# Designing a minibinder against HycA

The site on HycA, the bacterial formate hydrogenlyase regulatory protein, posed a problem of mixed chemistry. Aromatic and aliphatic side chains lay among acids and arginines, so a binder had to cover nonpolar surface while leaving the nearby charges with partners or water.

Target sequence: MAVPLRIPIAHEPDYRNDTIGRYAAGYFYAAVHGARRDVDDLDESFAWYAYVHRFDHDGRHEASTIRRIGVGRYLTDPQAVDRILATLMDELDAPRFDDIAVQPFRLTDDGALFGLVDESDADRGDWAELYPDRLGFTQPWDGSYST

Starting design, a helical minibinder of 68 residues: MRERIKELMKKEKNPDNKYMIHVFVSEIVEKEGGDRDPALELAEKLAKAKSEEEFFEILKEFERKYLR

Folding the sequences together gives this model.
Amino acid sequence: MAVPLRIPIAHEPDYRNDTIGRYAAGYFYAAVHGARRDVDDLDESFAWYAYVHRFDHDGRHEASTIRRIGVGRYLTDPQAVDRILATLMDELDAPRFDDIAVQPFRLTDDGALFGLVDESDADRGDWAELYPDRLGFTQPWDGSYST
Amino acid sequence: MRERIKELMKKEKNPDNKYMIHVFVSEIVEKEGGDRDPALELAEKLAKAKSEEEFFEILKEFERKYLR
Repeated sequence: MAVPLRIPIAHEPDYRNDTIGRYAAGYFYAAVHGARRDVDDLDESFAWYAYVHRFDHDGRHEASTIRRIGVGRYLTDPQAVDRILATLMDELDAPRFDDIAVQPFRLTDDGALFGLVDESDADRGDWAELYPDRLGFTQPWDGSYST
Repeated sequence: MRERIKELMKKEKNPDNKYMIHVFVSEIVEKEGGDRDPALELAEKLAKAKSEEEFFEILKEFERKYLR
């Protein structure tokens, strides 16, 4: 069976997917993660981002807001990350945390890959992966994920 | 590995540290072709860290070994 049109993602408080859900215009996925950047300078090859992906009621991707927090592998300001994420989420109208089901999408920003991408192959079978989060989704498509 | 990481997250109070643990685990597993043993070793060492200084020393050790 192929990757479904809408891929369930479970709301999992206190783990990886604790800031996702519904809002007035559809679904949202909000997170903080570090990402490898496709750049030549190794000192610039990793950066941290806060982002919100927004989807319509059919789960189609409409927009993403992505804010770079800083370059490097280490976070150095313990209050900045959550403040930036909260600022991004303030633009959502009437958000409520919940399970979501959204369609694949892909974008590149700041040299890094963001999105929910069909990564099916012969070895792992039908597979979707969320970037830069690196959460893997597969059978039985119940919203659970591999890390 | 998932349950070990969740146990570690329950004890960690600094949100930045939680984010860094998730990224290090994900990157190490990817670099090691899906082998989770090195990421489990990281989680075990971080669970035993007695200070922020030791926490960052362990992260730097694993960065040098796996993420260069």

Binder helix 2 initially crossed target Phe46, Trp48 and Leu75. Helix 1 met target Glu12 and Tyr15, and helix 4 lay against target Arg73 and Tyr74. All structures and effects on binding described here were computed, not measured.

## 1. L59I/E63L

Predicted affinity was far lower with L59I/E63L than for the starting design. In helix 4, binder Leu59 and Glu63 had rested on target Tyr74, with the glutamate also hydrogen-bonding to it and pairing with target Arg73. Leucine could make neither polar interaction, which may explain why no reliable complex emerged.

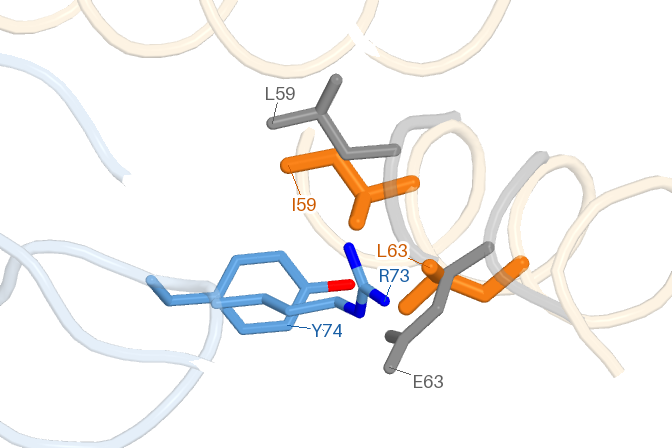
L59I/E63L laid onto the earlier pose, with old side chains gray, new ones orange, and target Arg73 and Tyr74 blue. Each close-up shows one of several predicted models, with close polar atoms joined by dashes; only those that persist from model to model count as bonds in the text.

## 2. D16P/Y19E

The calculation strongly disfavored D16P/Y19E and could not place the binder with confidence. In helix 2, binder Asp16 had touched target Leu75 and Pro78, while binder Tyr19 covered target Val32, Trp48 and Val81 and hydrogen-bonded to Asp82. Glutamate probably suited neither those nonpolar groups nor the neighboring acid.

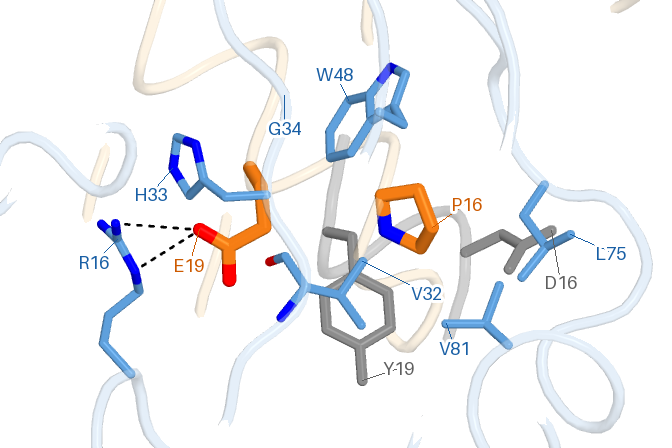
D16P/Y19E with target Val32, Trp48, Leu75 and Val81.

## 3. R2V/I5Q/N14H/L67F

R2V/I5Q/N14H/L67F scored far below the starting design. Arg2 had tied binder helix 1 to target Glu12, Tyr15 and the Tyr145 backbone, and valine kept none of these contacts. Binder position 5 traded packing on target Tyr15 for a hydrogen bond to Thr147. The lost salt bridge was one plausible cost among several.

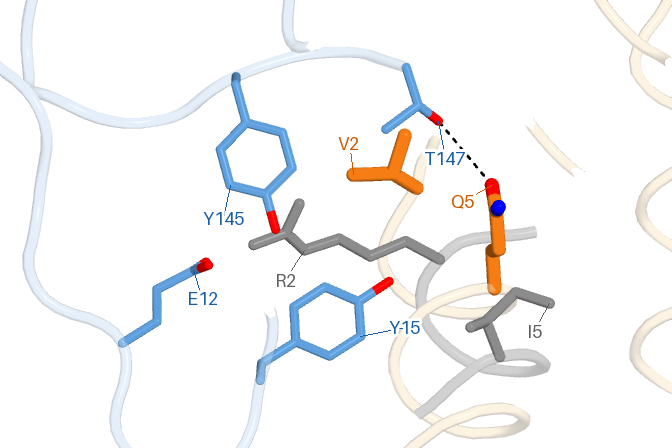
R2V/I5Q with target Glu12, Tyr15, Tyr145 and Thr147.

## 4. D16Q/Y19R

D16Q/Y19R was expected to enhance affinity and became the working design. Binder Arg19 still lay on target Val32 and Trp48, but replaced tyrosine's hydrogen bond to Asp82 with a salt bridge. Binder Gln16 met target Leu75 and Val81. Arginine's nonpolar stem and positive tip seemed suited to this patch, though removing the binder's acid at 16 may also have helped.

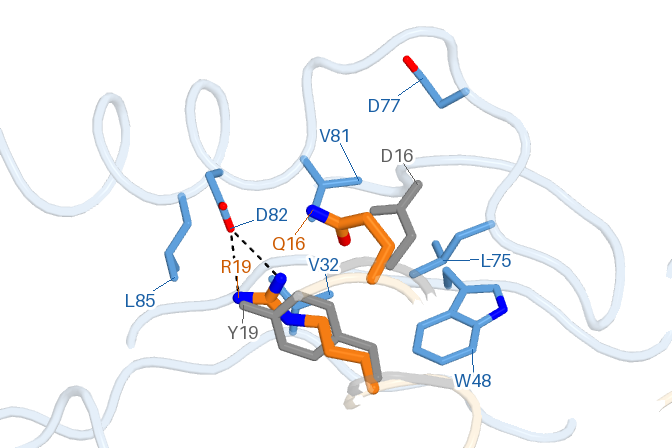
D16Q/Y19R with target Val32, Trp48, Leu75, Val81 and Asp82.

## 5. P15K/H22I/V23S/K60R

P15K/H22I/V23S/K60R scored above the working design and was carried forward. Binder Ile22 kept only its contact with target Arg16, and binder Ser23 only that with target Trp48. Elsewhere, binder Gln16 gained a hydrogen bond to target Asp82 and binder Phe24 reached target Arg73, which lost its salt bridge to binder Glu63. These mixed changes did not clearly explain the gain.

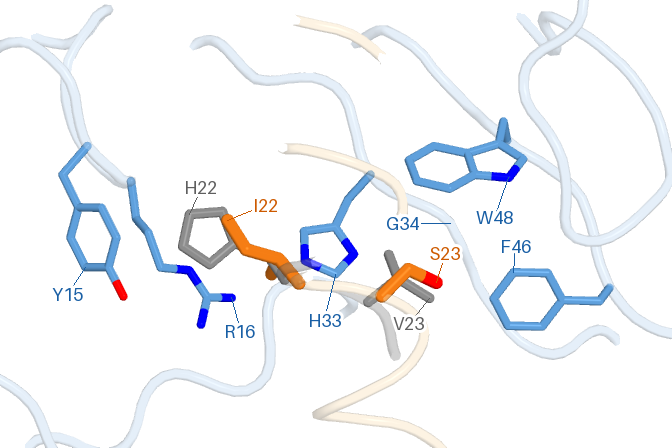
H22I/V23S with target Tyr15, Arg16, His33, Phe46 and Trp48.

## 6. K6R/E27P

With K6R/E27P, predicted affinity was much lower and the binding mode uncertain. Binder Lys6 had paired with target Glu12, and binder Glu27 with target Arg36 and Arg73. Arginine preserved the first charge, whereas proline removed the second and probably distorted helix 2.

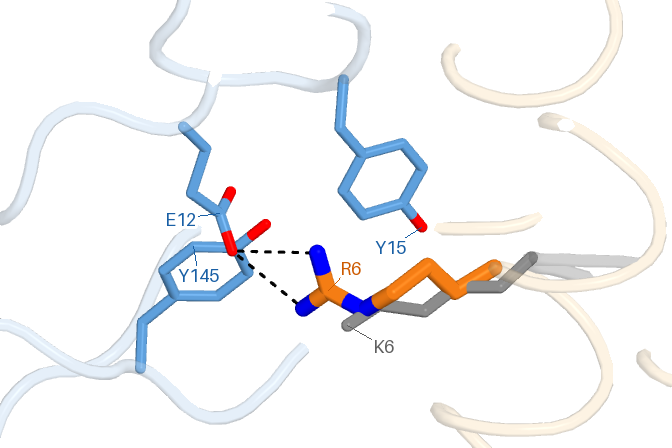
K6R with target Glu12, Tyr15 and Tyr145.

## 7. Q16L/R19D

Q16L/R19D was heavily disfavored by the calculation, with no dependable pose. Leucine could not reproduce binder Gln16's hydrogen bond to target Asp82. Aspartate lacked the length that had laid binder Arg19 across target Val32, Trp48 and Leu75, and was probably repelled by Asp82.

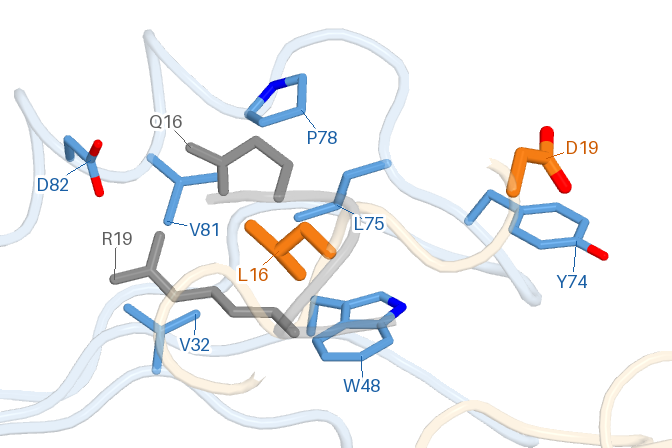
Q16L/R19D with target Val32, Trp48, Leu75 and Asp82.

## 8. R19V/M20I/S23Y/E30W

R19V/M20I/S23Y/E30W was expected to reduce affinity sharply. The binder shifted, with its Val19 touching only target Trp48 and its Tyr23 meeting target Phe46. Binder Ile20 and Trp30 found no lasting partners, forfeiting packing on target Tyr74 and Leu75 and salt bridges to target Arg36 and Arg134.

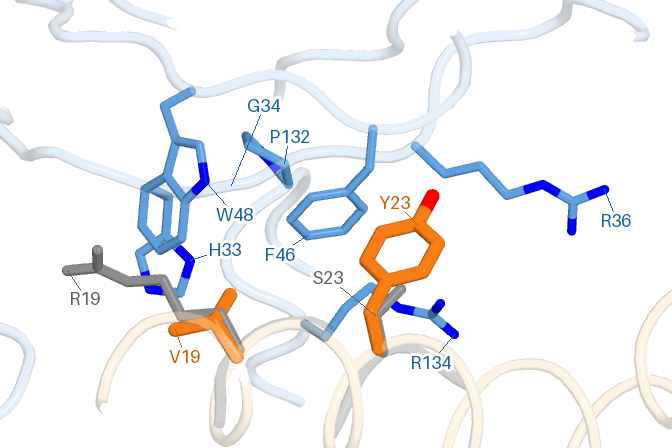
R19V/S23Y with target Phe46 and Trp48, the old binder laid onto the new pose.

## 9. I5E/L67Y

I5E/L67Y scored far below the working design. Binder Glu5 gained a hydrogen bond to target Tyr15 and a salt bridge to Arg16, while binder Tyr67 stayed on target Arg73. However, the pose moved and binder Glu27 lost its pairing with that arginine, suggesting that local gains came at the expense of overall fit.

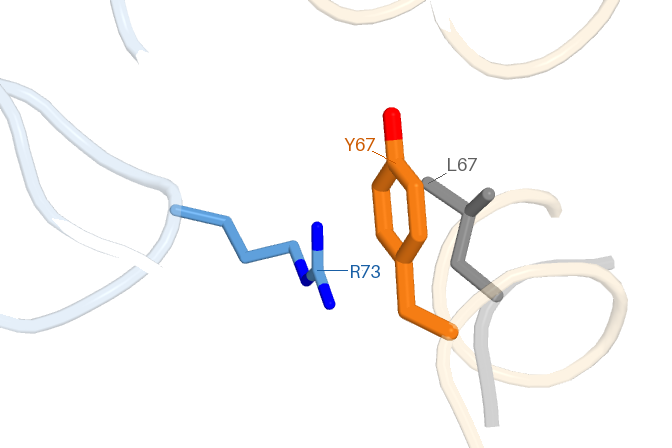
L67Y with target Arg73.

## 10. M20I/F56G

The calculation strongly disfavored M20I/F56G. Binder Met20 and Phe56 had both pressed against target Tyr74, from helices 2 and 4. Branched isoleucine only grazed the target and glycine lost contact, so the pair probably left that ring poorly covered.

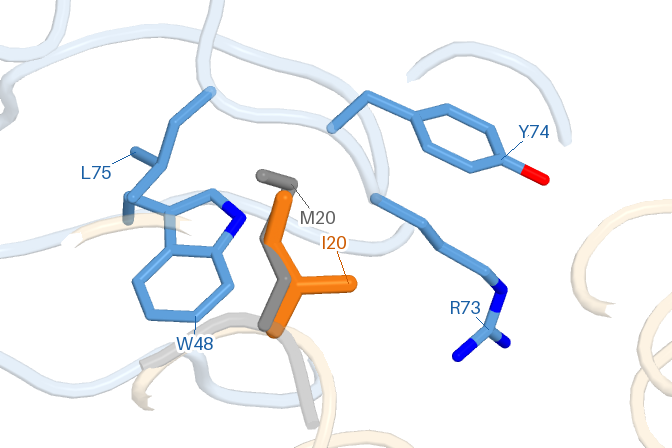
M20I with target Trp48, Arg73, Tyr74 and Leu75.

## 11. R2I/F56S

Predicted affinity was lower for R2I/F56S. Binder Arg2 had only brushed target Tyr145 and Thr147 in the working design, leaving little contact to lose. The likelier cost was that binder Ser56 could not replace phenylalanine against target Tyr74.

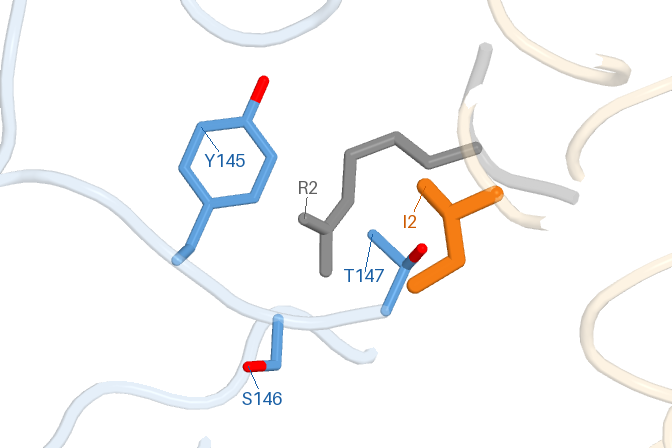
R2I with target Tyr145, Ser146 and Thr147.

## 12. R19A/E27Y

R19A/E27Y was expected to reduce affinity greatly, and no convincing complex was found. Alanine removed binder Arg19's reach across target Val32, Trp48 and Leu75, while tyrosine removed the charge facing target Arg36 and Arg73. Helix 2 probably lost its hold at both places.

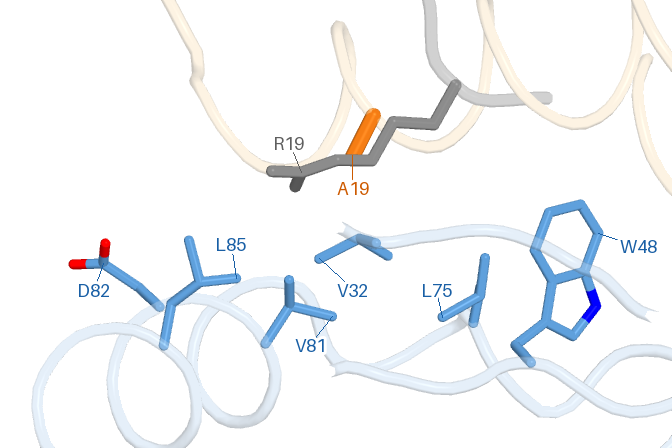
R19A with target Val32, Trp48, Leu75 and Asp82.

## 13. F24M/F56L

F24M/F56L scored far below the working design and could not be positioned reliably. Both binder phenylalanines had contacted target Tyr74, and the one at 24 also met target Arg73. Because both replacements were nonpolar, ring shape or volume seemed to matter beyond hydrophobicity.

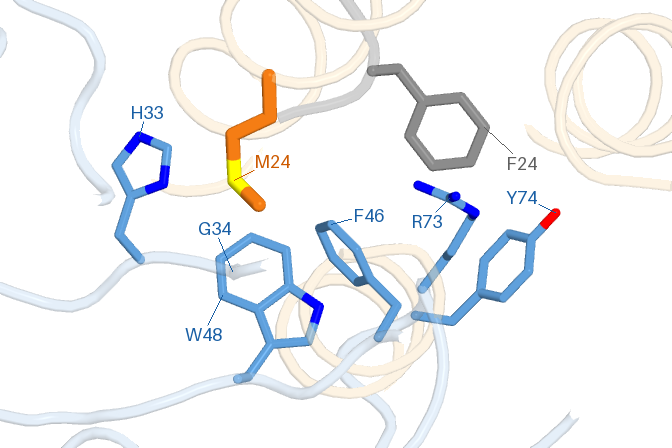
F24M laid onto the earlier pose, with target Phe46, Trp48, Arg73 and Tyr74.

## 14. I21L/E30D

The calculation favored I21L/E30D, and both mutations entered the working design. Binder Asp30 kept glutamate's salt bridges to target Arg36 and Arg134, while binder position 21 made no persistent target contact before or after. A shorter acid may have cost less flexibility on pairing, or leucine may have steadied helix 2. The contacts did not settle the question.

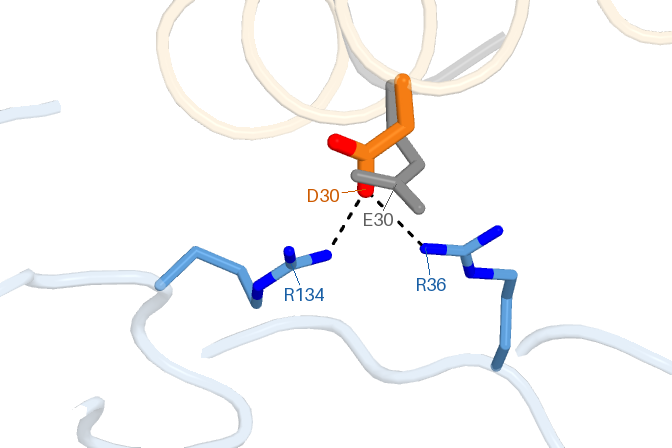
E30D with target Arg36 and Arg134.

## 15. M20W/S26E/D30Q/L67Q

Predicted affinity was far lower with M20W/S26E/D30Q/L67Q. Binder Trp20 and Gln67 formed hydrogen bonds to target Arg73, and binder Glu26 engaged target Arg16 and His33. Neutral Gln30, however, cost the binder that position's salt bridges to target Arg36 and Arg134. This loss, or tryptophan's bulk, may have outweighed the additions.

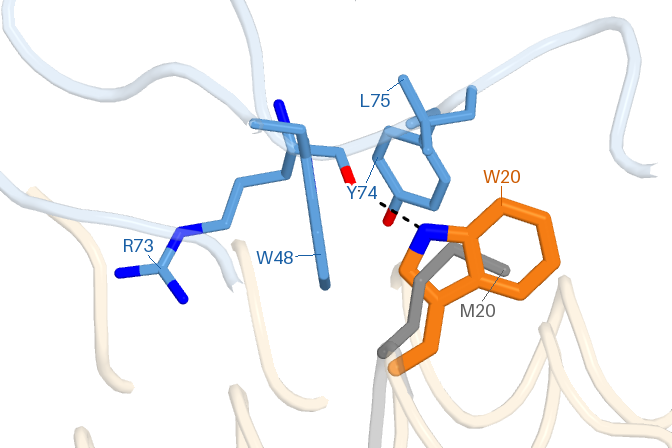
M20W with target Trp48, Arg73, Tyr74 and Leu75.

## 16. Q16M/F56E

Q16M/F56E was strongly disfavored by the calculation, which left the pose unresolved. Methionine lacked the amide that had linked binder Gln16 to target Asp82. Glutamate put a charge where binder Phe56 had covered target Tyr74, probably a costly place to shed water.

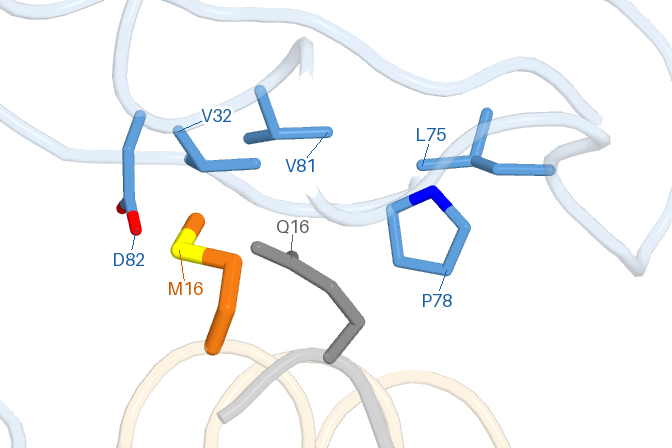
Q16M with target Leu75, Pro78, Val81 and Asp82.

## 17. F56M/L67Y

F56M/L67Y scored far below the working design. Binder Met56 still touched target Tyr74, binder Tyr67 still touched target Arg73, and binder Met20 additionally reached target Trp48. These contacts did not account for the drop.

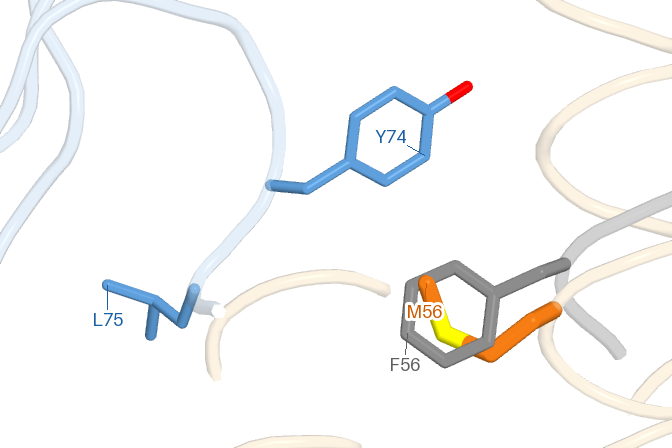
F56M with target Tyr74 and Leu75.

## 18. S23V/D30E

S23V/D30E, which restored two starting residues, was expected to reduce affinity. Binder Val23 regained target His33 and Phe46, and binder Glu30 kept the salt bridges, but the binder's own Arg36 lost its hydrogen bond to the target Thr147 backbone. As in designs 5 and 14, the combination with smaller side chains was favored, though neither position was isolated.

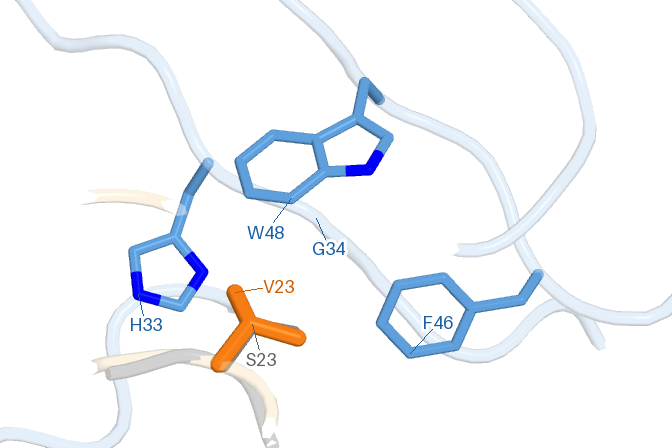
S23V with target His33, Phe46 and Trp48.

## 19. K10L/R19Y/S26E/L59M

For K10L/R19Y/S26E/L59M, predicted affinity was lower. Binder Tyr19 covered the nonpolar patch but gave up arginine's salt bridge to target Asp82, and binder Met59 only skimmed target Tyr74. Binder Leu10 stayed on target Tyr15. New links from binder Glu26 to target Arg16 and His33 apparently did not compensate.

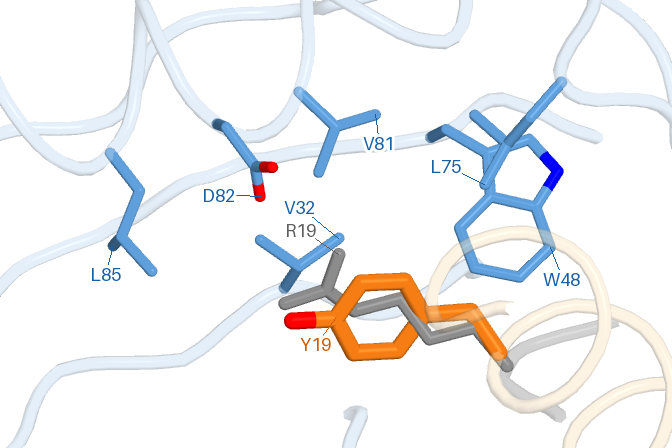
R19Y with target Val32, Trp48, Leu75, Val81 and Asp82.

## The resulting binder

Design 14 was the best overall and scored far above the start. It carried P15K/D16Q/Y19R/I21L/H22I/V23S/E30D/K60R, and its interface was predicted with confidence.

Final sequence: MRERIKELMKKEKNKQNKRMLISFVSEIVDKEGGDRDPALELAEKLAKAKSEEEFFEILREFERKYLR

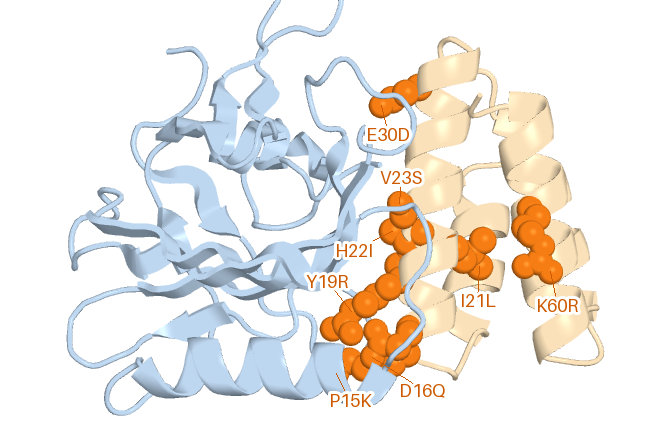
The whole final complex, with the target pale blue, the binder pale orange and side chains that differ from the start as orange spheres.

## What the predictions favored

Every design combined mutations, so preferences at single positions remained inferences. Binder helix 2 carried most of the interface. Near its start, the predictions favored an amide at 16 and arginine at 19, which together covered the nonpolar patch around target Leu75 while offering polar tips to target Asp82. Farther along, they favored a small residue at binder position 23 and acids at 27 and 30, preferably aspartate at 30, facing target Arg36, Arg73 and Arg134.

Around target Tyr74, the favored arrangement was binder Met20, Phe24, Phe56 and Leu59, with a hydrogen bond from binder Glu63 and with binder Leu67 on neighboring target Arg73. Every design that replaced binder Phe56 scored lower, even when the substitute was nonpolar.

The predictions argued against acidic or short side chains at binder position 19, against removing the negative charge at 27 or 30, and against thinning the cover on target Tyr74. Extra polar contacts from binder positions 5 or 26 appeared only in disfavored designs that also gave up existing interactions.